Editing a nanobody against a bacterial PDZ domain-containing protein

The target is a PDZ domain-containing protein from Pseudomonadota: MQQRLGIGFEFSKKTTGAHVLQVEQQSIAESAGLQAGVVILEMAGSTLKESNDVIDAVKRQAPGTWLPLKVMREGMITEIIAKFPPLAK

The starting binder is a nanobody, numbered sequentially along its chain: QVQLVESGGGLVQAGGSLRLACIASGRTSRLKVTAWFRQAPGKEREFVAAINWSDGRTYYGESVKGRFTISRDNAKNTVYLQMNRLKPEDTAVYFCAARVIWYDSYDNESDYNFWGQGTQVTVSS

In silico complex, binder last:
């Protein structure tokens, strides 16, 4: 039972970062404002270089905590926050 | 665009071993992850194991960790599931599944685009 951000993505051989291709409806990613076409450059201050960096960062995120993302959209870099819900019960 | 065919299922006694194979054909150069899922009668399909084609990193469901090993042969576009110390509760139809983009988890069956038809594994006492 793995937490998920709710994204499908790819990496380019020419640039760093996870290129978001899909965002699940009603996901943590959607609530954080991620959209297809955005590039996630960092998660929790760590540069994303390959698919495992994304998977591991999400896996390490405790319920009820916030995951900062550095993102690029149309050449502009901003920070957004993915808010992981607390455990039910 | 990608076709998957499983083989190696059958009947085996408890404590025995089987090796499943998943042979991929079509546009296989784009494969990112191949996984095995299983479904016992009357139960939901459950994640068994996955392998990352780019670096060989593996992932296992808790019920099979330590007993099953997933591996790959890039030259044959084939993924194997070595199942050791089999138990009656391992009885299920085993499905091979694959995807061509990354997702932020490996055990969600909704993330897999291509599926085989399944192979029956039956473990008797």
């Amino acid at each position: 039972m793995q937490q998920r951000l709710g994204i499908g993505f790819e990496f380019s051989k020419k640039t760093t970062g996870a290129h978001v291709l899909q965002v699940e409806q009603q996901s943590i990613a959607e609530s954080a404002g991620l959209q297809a076409g955005v590039v996630i450059l960092e998660m929790a201050g760590s540069t994303l270089k390959e698919s495992n960096d994304v998977i591991d960062a999400v896996k390490r995120q405790a319920p009820g905590t916030w995951l900062p993302l550095k993102v690029m959209r149309e050449g502009m870099i901003t920070e957004i926050i993915a808010k992981f819900p607390p455990l039910a019960k | 665009q990608v076709q998957l065919v499983e083989s190696g299922g059958g009947l085996v006694q408890a404590g025995g071993s089987l090796r499943l194979a998943c042979i991929a054909s079509g546009r296989t150069s784009r494969l990112k992850v191949t996984a095995w899922f299983r479904q016992a009668p009357g139960k939901e399909r459950e994640f068994v194991a996955a392998i990352n084609w780019s670096d060989g990193r593996t992932y296992y469901g808790e019920s099979v960790k330590g007993r099953f090993t997933i591996s790959r042969d890039n030259a044959k576009n084939t993924v194997y599931l070595q199942m050791n110390r089999l138990k009656p509760e391992d009885t299920a139809v085993y499905f091979c599944a694959a995807r061509v983009i990354w997702y932020d988890s490996y055990d969600n069956e909704s993330d897999y685009n291509f599926w085989g038809q399944g192979t029956q594994v039956t473990v008797s006492s």

All structures and outcomes here reflect how a computational model sees the interface, and none was measured in a laboratory.

Round 1 combines p.Val100Thr, p.Trp102Tyr and p.Tyr106Thr in the binder's CDR3 loop, and scores above the starting design. Tyr102 does what tryptophan did, forming a backbone-to-backbone hydrogen bond with target Phe9 and resting against target Phe9 and Ser51. Thr100 and Thr106 only graze the target. In CDR2, binder Asn52 gains a hydrogen bond to the target's own Asn52, and binder Tyr59 settles against target Ile55. No single edit can take the credit, and all three are carried forward as the parent sequence, the best design so far.

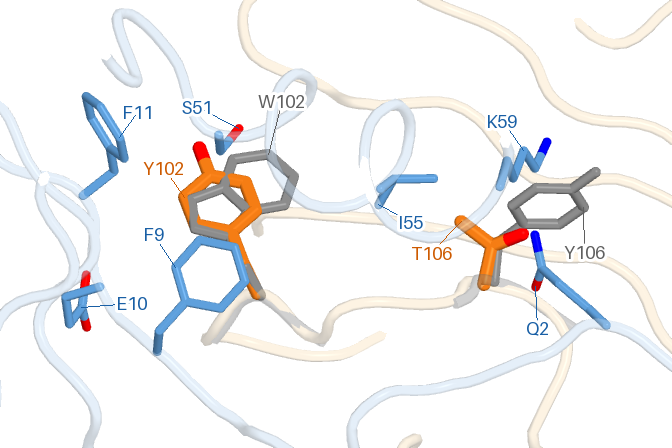
The p.Trp102Tyr and p.Tyr106Thr edits with target Gln2, Phe9, Ser51 and Ile55, showing old side chains in gray, new ones in orange and target residues in blue. Here and below, any dashes link polar atoms that lie close in one sampled model; the text counts only contacts that most of the models share.

Round 2 makes p.Tyr59Phe in CDR2, and predicted affinity is about unchanged. Removing the hydroxyl costs this residue its hydrogen bond to target Asn52, but the ring still lies against Ile55 in the target's helix. The hydroxyl therefore seems dispensable here, and the parent sequence stays as it is.

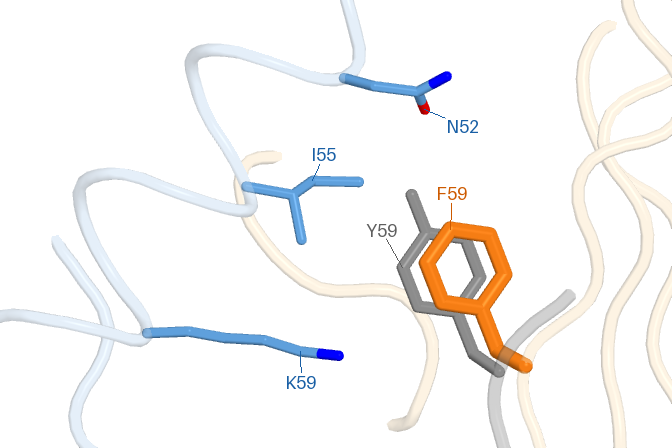
The p.Tyr59Phe edit with target Asn52, Ile55 and Lys59.

Round 3 tries p.Asp104Glu in CDR3, which is predicted to weaken binding. Aspartate hydrogen bonds to the backbone of target Leu5, Gly6 and Ile7, an arrangement typical of a carboxylate cradled by a loop. Glutamate keeps those bonds and adds a salt bridge to target Arg4, but loses the packing and backbone pairing with Ile7. Binder Ser105 and Asn108 also let go of Arg4. The longer side chain probably fits only by displacing its own loop.

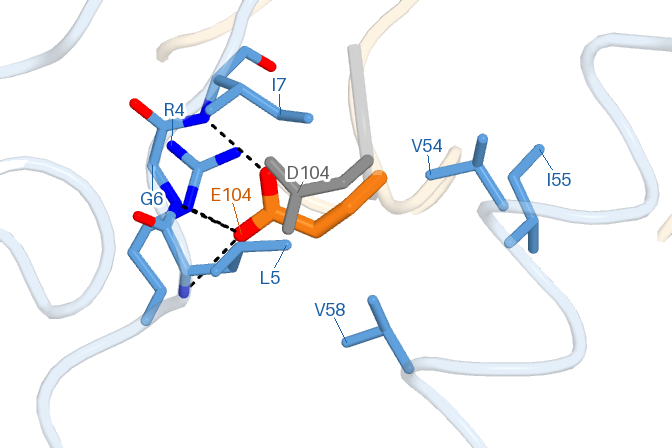
The p.Asp104Glu edit with target Arg4, Leu5, Gly6, Ile7 and Val58.

In round 4, p.Tyr102Gly scores far below the parent sequence. The backbone bond to target Phe9 survives, but no side chain remains to cover target Phe9 and Ser51, and binder Asp104 loses its backbone pairing with target Ile7. Lost packing and glycine's extra flexibility are both plausible causes.

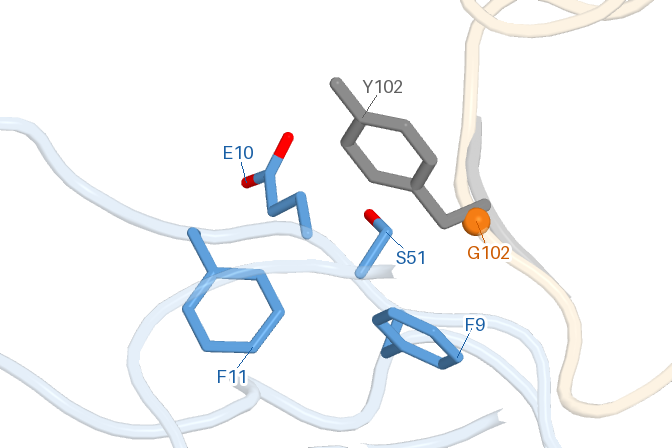
The p.Tyr102Gly edit with target Phe9, Glu10, Phe11 and Ser51.

Round 5 brings together p.Tyr59Trp, p.Ile101Val and p.Asp104Tyr, and predicted affinity is much lower. The model cannot place the binder reliably, so there are no new contacts to read. The edits enlarge the ring beside target Ile55, shorten the side chain against target Gly8 and Leu21, and remove the carboxylate held by the target's loop. This round cannot separate their effects.

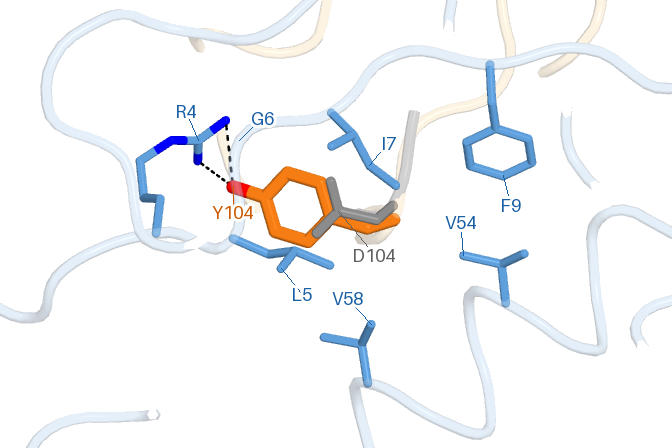
The p.Asp104Tyr edit with target Arg4, Leu5, Gly6 and Ile7.

With p.Tyr102Asn, round 6 scores about level with the parent sequence, which is retained. Asparagine keeps the backbone pairing with target Phe9 and the packing against target Phe9 and Ser51, and its side chain adds a hydrogen bond to the Phe9 backbone. Binder Ile101 loses contact with target Gly8 and Leu21, while CDR2 gains polar contacts. These changes may offset each other, and a ring is apparently not essential at position 102.

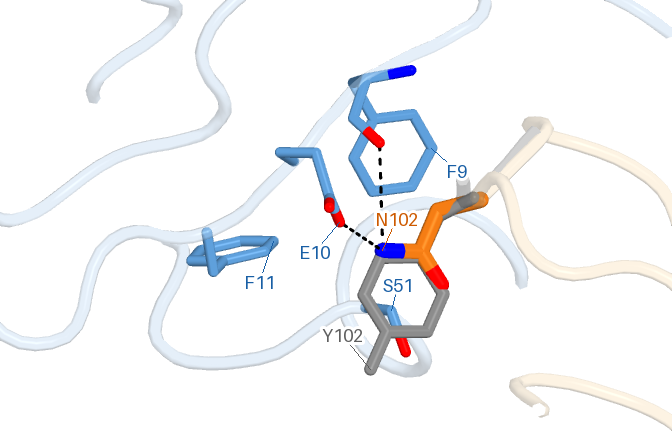
The p.Tyr102Asn edit with target Phe9, Glu10, Phe11 and Ser51.

Round 7 introduces p.Arg57Leu in CDR2 and scores below the parent sequence. Leucine still leans on target Asn52 but cannot form arginine's salt bridge with target Asp56. Binder Asn52 and Asp55 also lose their hydrogen bonds to target Asn52. The positive charge likely helps hold CDR2 against this polar stretch of helix.

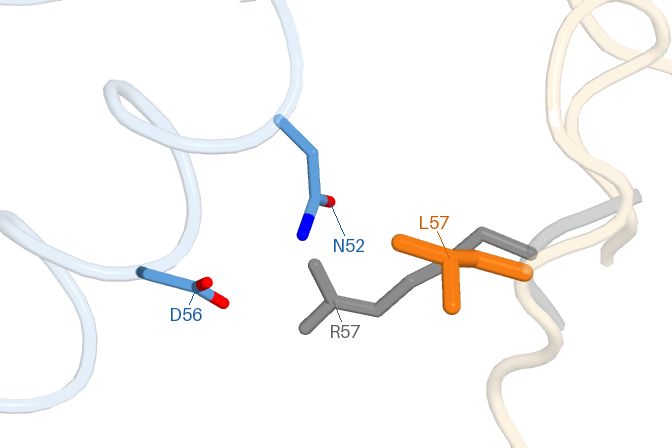
The p.Arg57Leu edit with target Asn52 and Asp56.

The edit in round 8, p.Tyr102Met, is predicted to weaken binding greatly. Methionine makes the same contacts as tyrosine with target Phe9 and Ser51. Nearby, binder Ile101 loses target Leu21 and binder Asp104 gains target Val58, which hardly explains so large a drop. Since asparagine is tolerated, the site may prefer a flat side chain with a polar group to a flexible, greasy one.

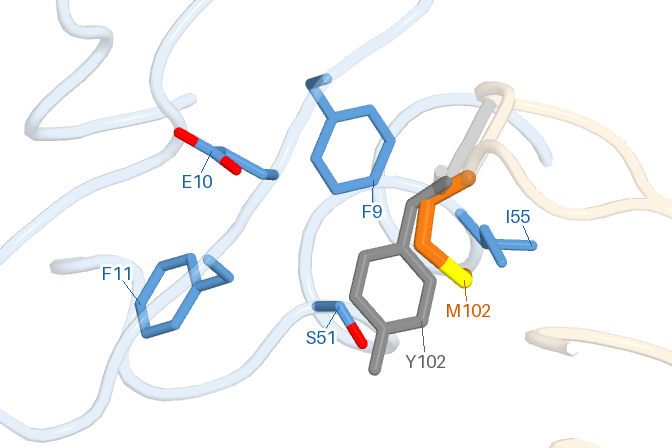
The p.Tyr102Met edit with target Phe9, Phe11, Ser51 and Ile55.

Round 9 applies p.Ile101Met, p.Asn108Gly and p.Asp111Pro, all in CDR3, and scores far below the parent sequence. Met101 keeps isoleucine's contacts with target Gly8 and Leu21 and also reaches target Gln22. Gly108 and Pro111, however, give up the packing and the salt bridge with target Arg4, and binder Asp104 slips off it too. Releasing Arg4 is a reasonable suspect, although glycine and proline could also reshape the loop.

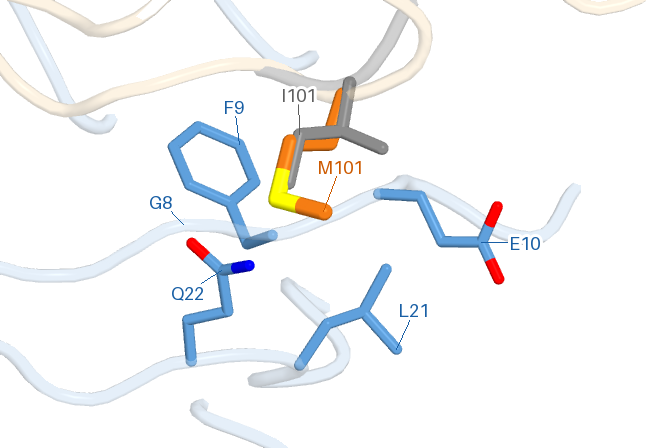
The p.Ile101Met edit with target Gly8, Leu21 and Gln22.

For round 10, the edits are p.Arg57Lys, p.Tyr103Phe and p.Asp111Tyr, and predicted affinity is lower. Lys57 preserves the salt bridge to target Asp56. Phe103 lies against target Ile7 and Gly8 but lacks tyrosine's hydrogen bond to target Gln22. Tyr111 trades the salt bridge with target Arg4 for packing against it and a hydrogen bond to target Glu24, while binder Asp104 and Ser105 lose their Arg4 contacts. The lost polar interactions may outweigh the gains, but no edit is isolated.

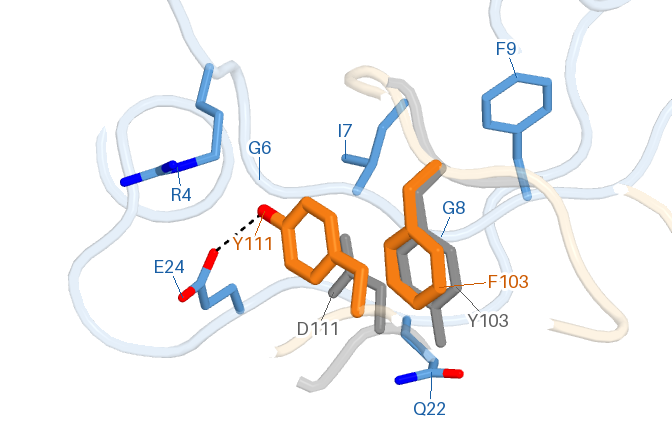
The p.Tyr103Phe and p.Asp111Tyr edits with target Arg4, Ile7, Gly8, Gln22 and Glu24.

Round 11 combines p.Tyr59Phe, p.Tyr102Ile and p.Tyr103Lys, a set predicted to weaken binding sharply. Ile102 holds on to target Phe9 but no longer touches target Ser51. Lys103 hydrogen bonds to target Gln22 and forms a salt bridge with target Glu24, yet leaves target Gly8 uncovered. Because p.Tyr59Phe was neutral alone, suspicion falls on one or both CDR3 edits.

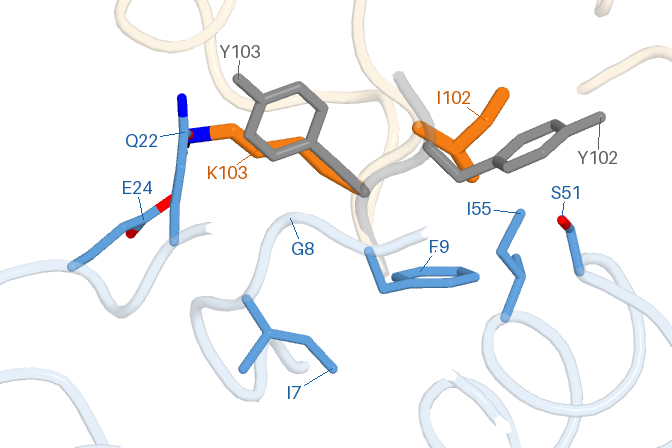
The p.Tyr103Lys and p.Tyr102Ile edits with target Gly8, Phe9, Gln22, Glu24 and Ser51.

In round 12, p.Tyr103Val scores far below the parent sequence, and no trustworthy bound arrangement emerges. Tyrosine lay over target Gly8 and hydrogen bonded to target Gln22. A glycine in a strand leaves a flat patch that an aromatic ring covers well, and short, branched valine probably can neither cover it nor reach Gln22.

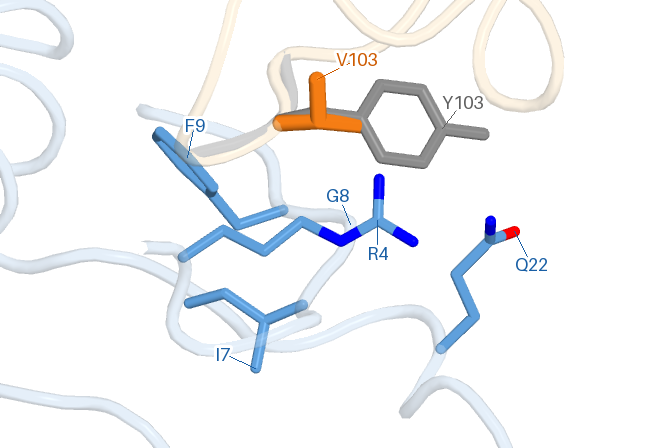
The p.Tyr103Val edit with target Ile7, Gly8 and Gln22.

Round 13 makes p.Asp55Ser in CDR2, and predicted affinity is higher. Aspartate hydrogen bonded to target Asn52 but sat close to the like charge of target Glu50. Serine keeps the bond without the charge, so relief of repulsion is the likely benefit. Binder Asn52 also gains a hydrogen bond to target Ser51, and binder Tyr102 now touches target Phe11. This design becomes the parent sequence.

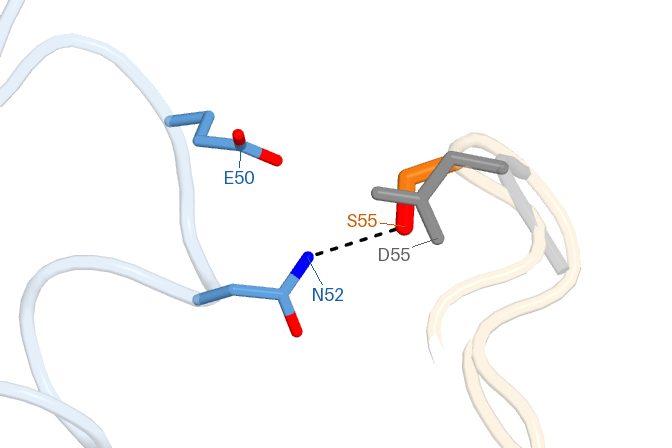
The p.Asp55Ser edit with target Glu50 and Asn52.

Round 14 tries p.Asn108Asp, which scores below the new parent sequence. Asparagine's packing against target Arg4 becomes a salt bridge, which looks attractive on paper. However, binder Asp111 already pairs with that arginine and now lies near the negative charge of target Glu24. Another carboxylate may crowd an already acidic region, and it costs more than an amide to strip of water.

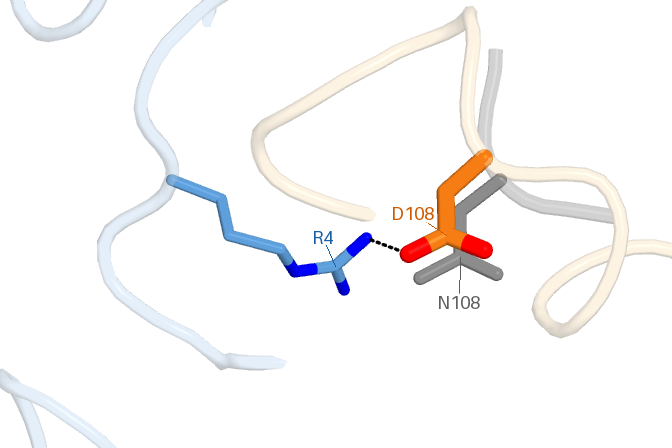
The p.Asn108Asp edit with target Arg4.

Round 15 groups p.Ser55Tyr, p.Tyr59Trp and p.Tyr103Glu, and predicted affinity is far lower. Tyr55 only brushes the target, losing serine's hydrogen bond to target Asn52, while Trp59 keeps contact with target Ile55 but loses its own bond to target Asn52. Glu103 bonds to target Gln22 and pairs with target Arg4, but abandons target Ile7 and Gly8. The blame cannot be divided, though the result fits a need for a ring at position 103.

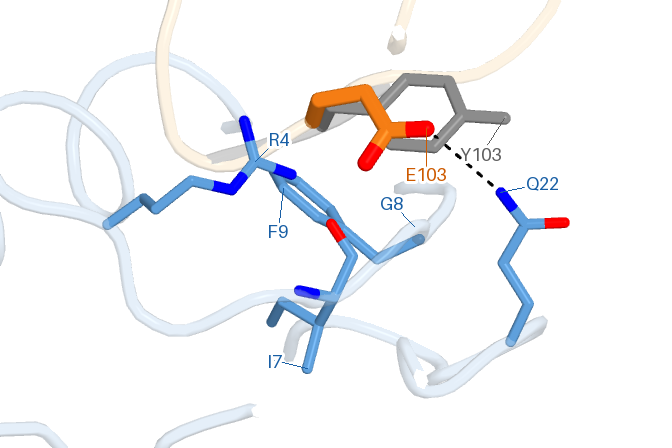
The p.Tyr103Glu edit with target Arg4, Ile7, Gly8 and Gln22.

In round 16, p.Arg99Pro near the start of CDR3 is predicted to strengthen binding. Neither residue makes a lasting contact with the target, so the effect is presumably indirect, perhaps through a stiffer loop. Binder Lys32 in CDR1 gains a salt bridge to target Glu10, and binder Tyr59 shifts its hydrogen bond from target Asn52 to target Asp56. Binder Asn52 loses its bond to target Asn52, and binder Asp104 its backbone pairing with target Ile7, so neither seems essential. The edit joins the parent sequence.

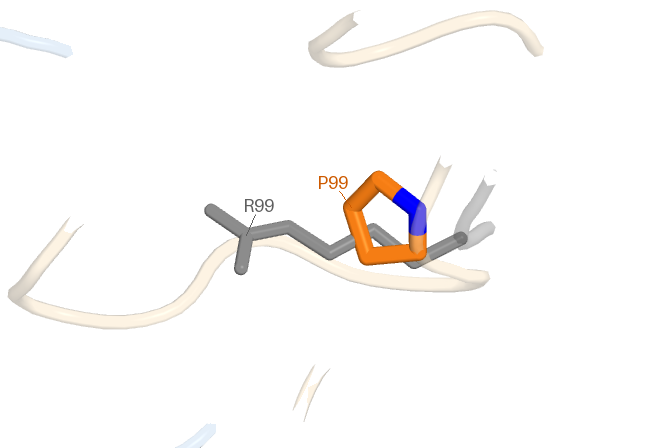
The p.Arg99Pro edit, with no target residue near enough to be drawn.

Round 17 tests p.Asp104Tyr alone, and it scores far below the parent sequence. As in round 5, the model finds no dependable way to seat the binder. A bulky ring probably cannot enter the site where aspartate binds the backbone of target Leu5, Gly6 and Ile7. Together with the glutamate result, this suggests a site that selects for size as well as charge.

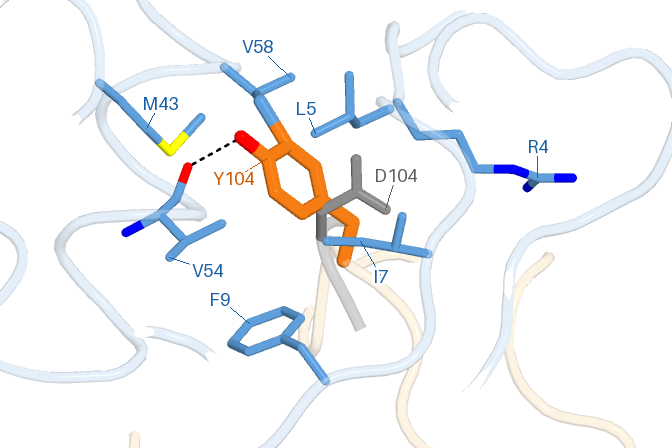
The p.Asp104Tyr edit with target Arg4, Leu5, Ile7, Phe9 and Val58.

With p.Thr100His in round 18, predicted affinity stays about the same. Threonine only skims target Glu10, and histidine makes no consistent target contact. This CDR3 side chain appears to contribute little to the interface, and the parent sequence keeps threonine.

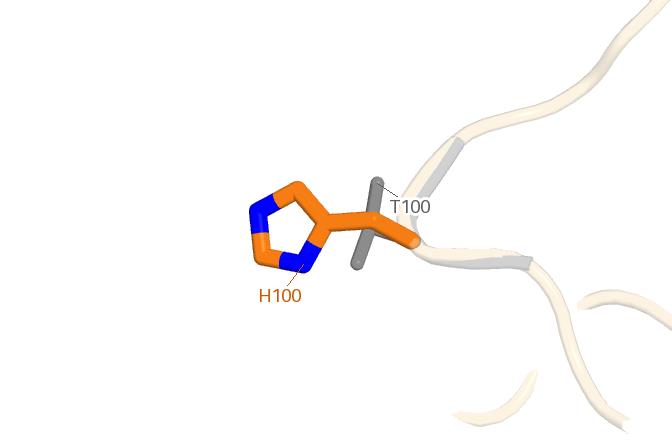
The p.Thr100His edit, with no target residue near enough to be drawn.

Round 19 makes p.Tyr59Leu and scores below the parent sequence. Tyrosine lies along target Ile55, Asp56 and Lys59 and hydrogen bonds to Asp56, whereas leucine makes only glancing contact with Ile55 and Lys59. Since phenylalanine was tolerated in an earlier parent sequence, the missing ring probably matters more than the missing hydroxyl.

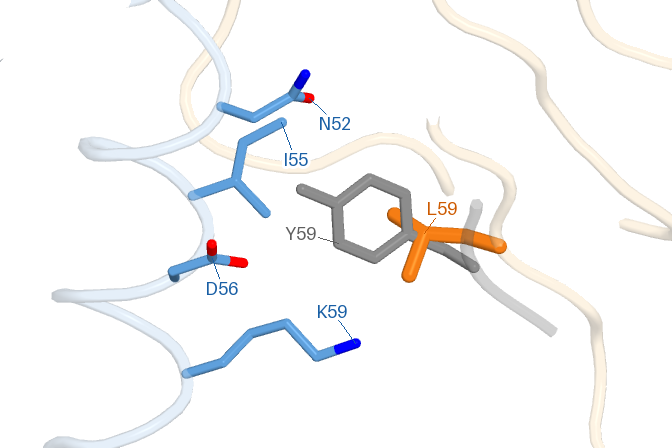
The p.Tyr59Leu edit with target Asn52, Ile55, Asp56 and Lys59.

The best design overall comes from round 16 and carries p.Asp55Ser, p.Arg99Pro, p.Val100Thr, p.Trp102Tyr and p.Tyr106Thr. It scores far above the starting design, and its interface is predicted with confidence.

Its sequence is: QVQLVESGGGLVQAGGSLRLACIASGRTSRLKVTAWFRQAPGKEREFVAAINWSSGRTYYGESVKGRFTISRDNAKNTVYLQMNRLKPEDTAVYFCAAPTIYYDSTDNESDYNFWGQGTQVTVSS

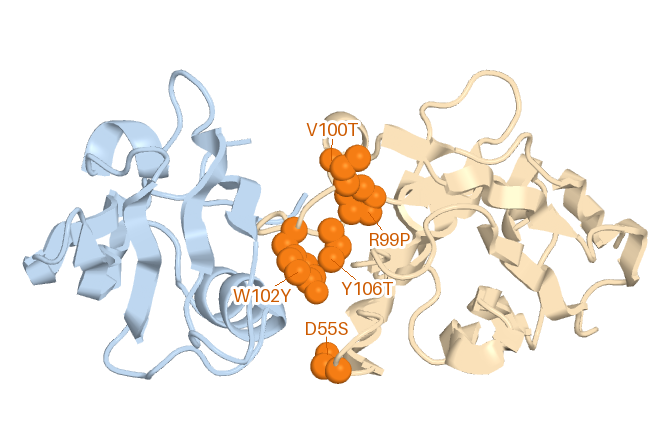
The whole final complex, with the target in pale blue, the binder in pale orange and side chains that differ from the start as orange spheres.

The predictions favor a binder whose CDR3 runs along the target's Ile7 to Phe9 strand, with positions 102 to 104 the most clearly sensitive. Binder position 102 does best with tyrosine or asparagine beside target Phe9 and Ser51. Position 103 favors tyrosine, covering target Gly8 and bonding to target Gln22, and position 104 favors aspartate, tucked against the target's Leu5 to Ile7 backbone. Around this core, binder Ile101 contacts target Leu21, binder Lys32 pairs with target Glu10, and binder Ser105, Asn108 and Asp111 surround target Arg4, though of these only Asn108 was edited alone.

In CDR2, the predictions favor a small, neutral polar residue at position 55, a positive charge at 57 facing target Asp56, and an aromatic ring at 59 against target Ile55. Proline at binder position 99 helps without touching the target. The choices they disfavor are a negative charge near target Glu50, an extra one at binder position 108, glycine or methionine at 102, loss of the ring at 103, and a larger side chain at 104. Against this target, a new salt bridge repeatedly fails to raise predicted affinity when it comes at the expense of existing packing.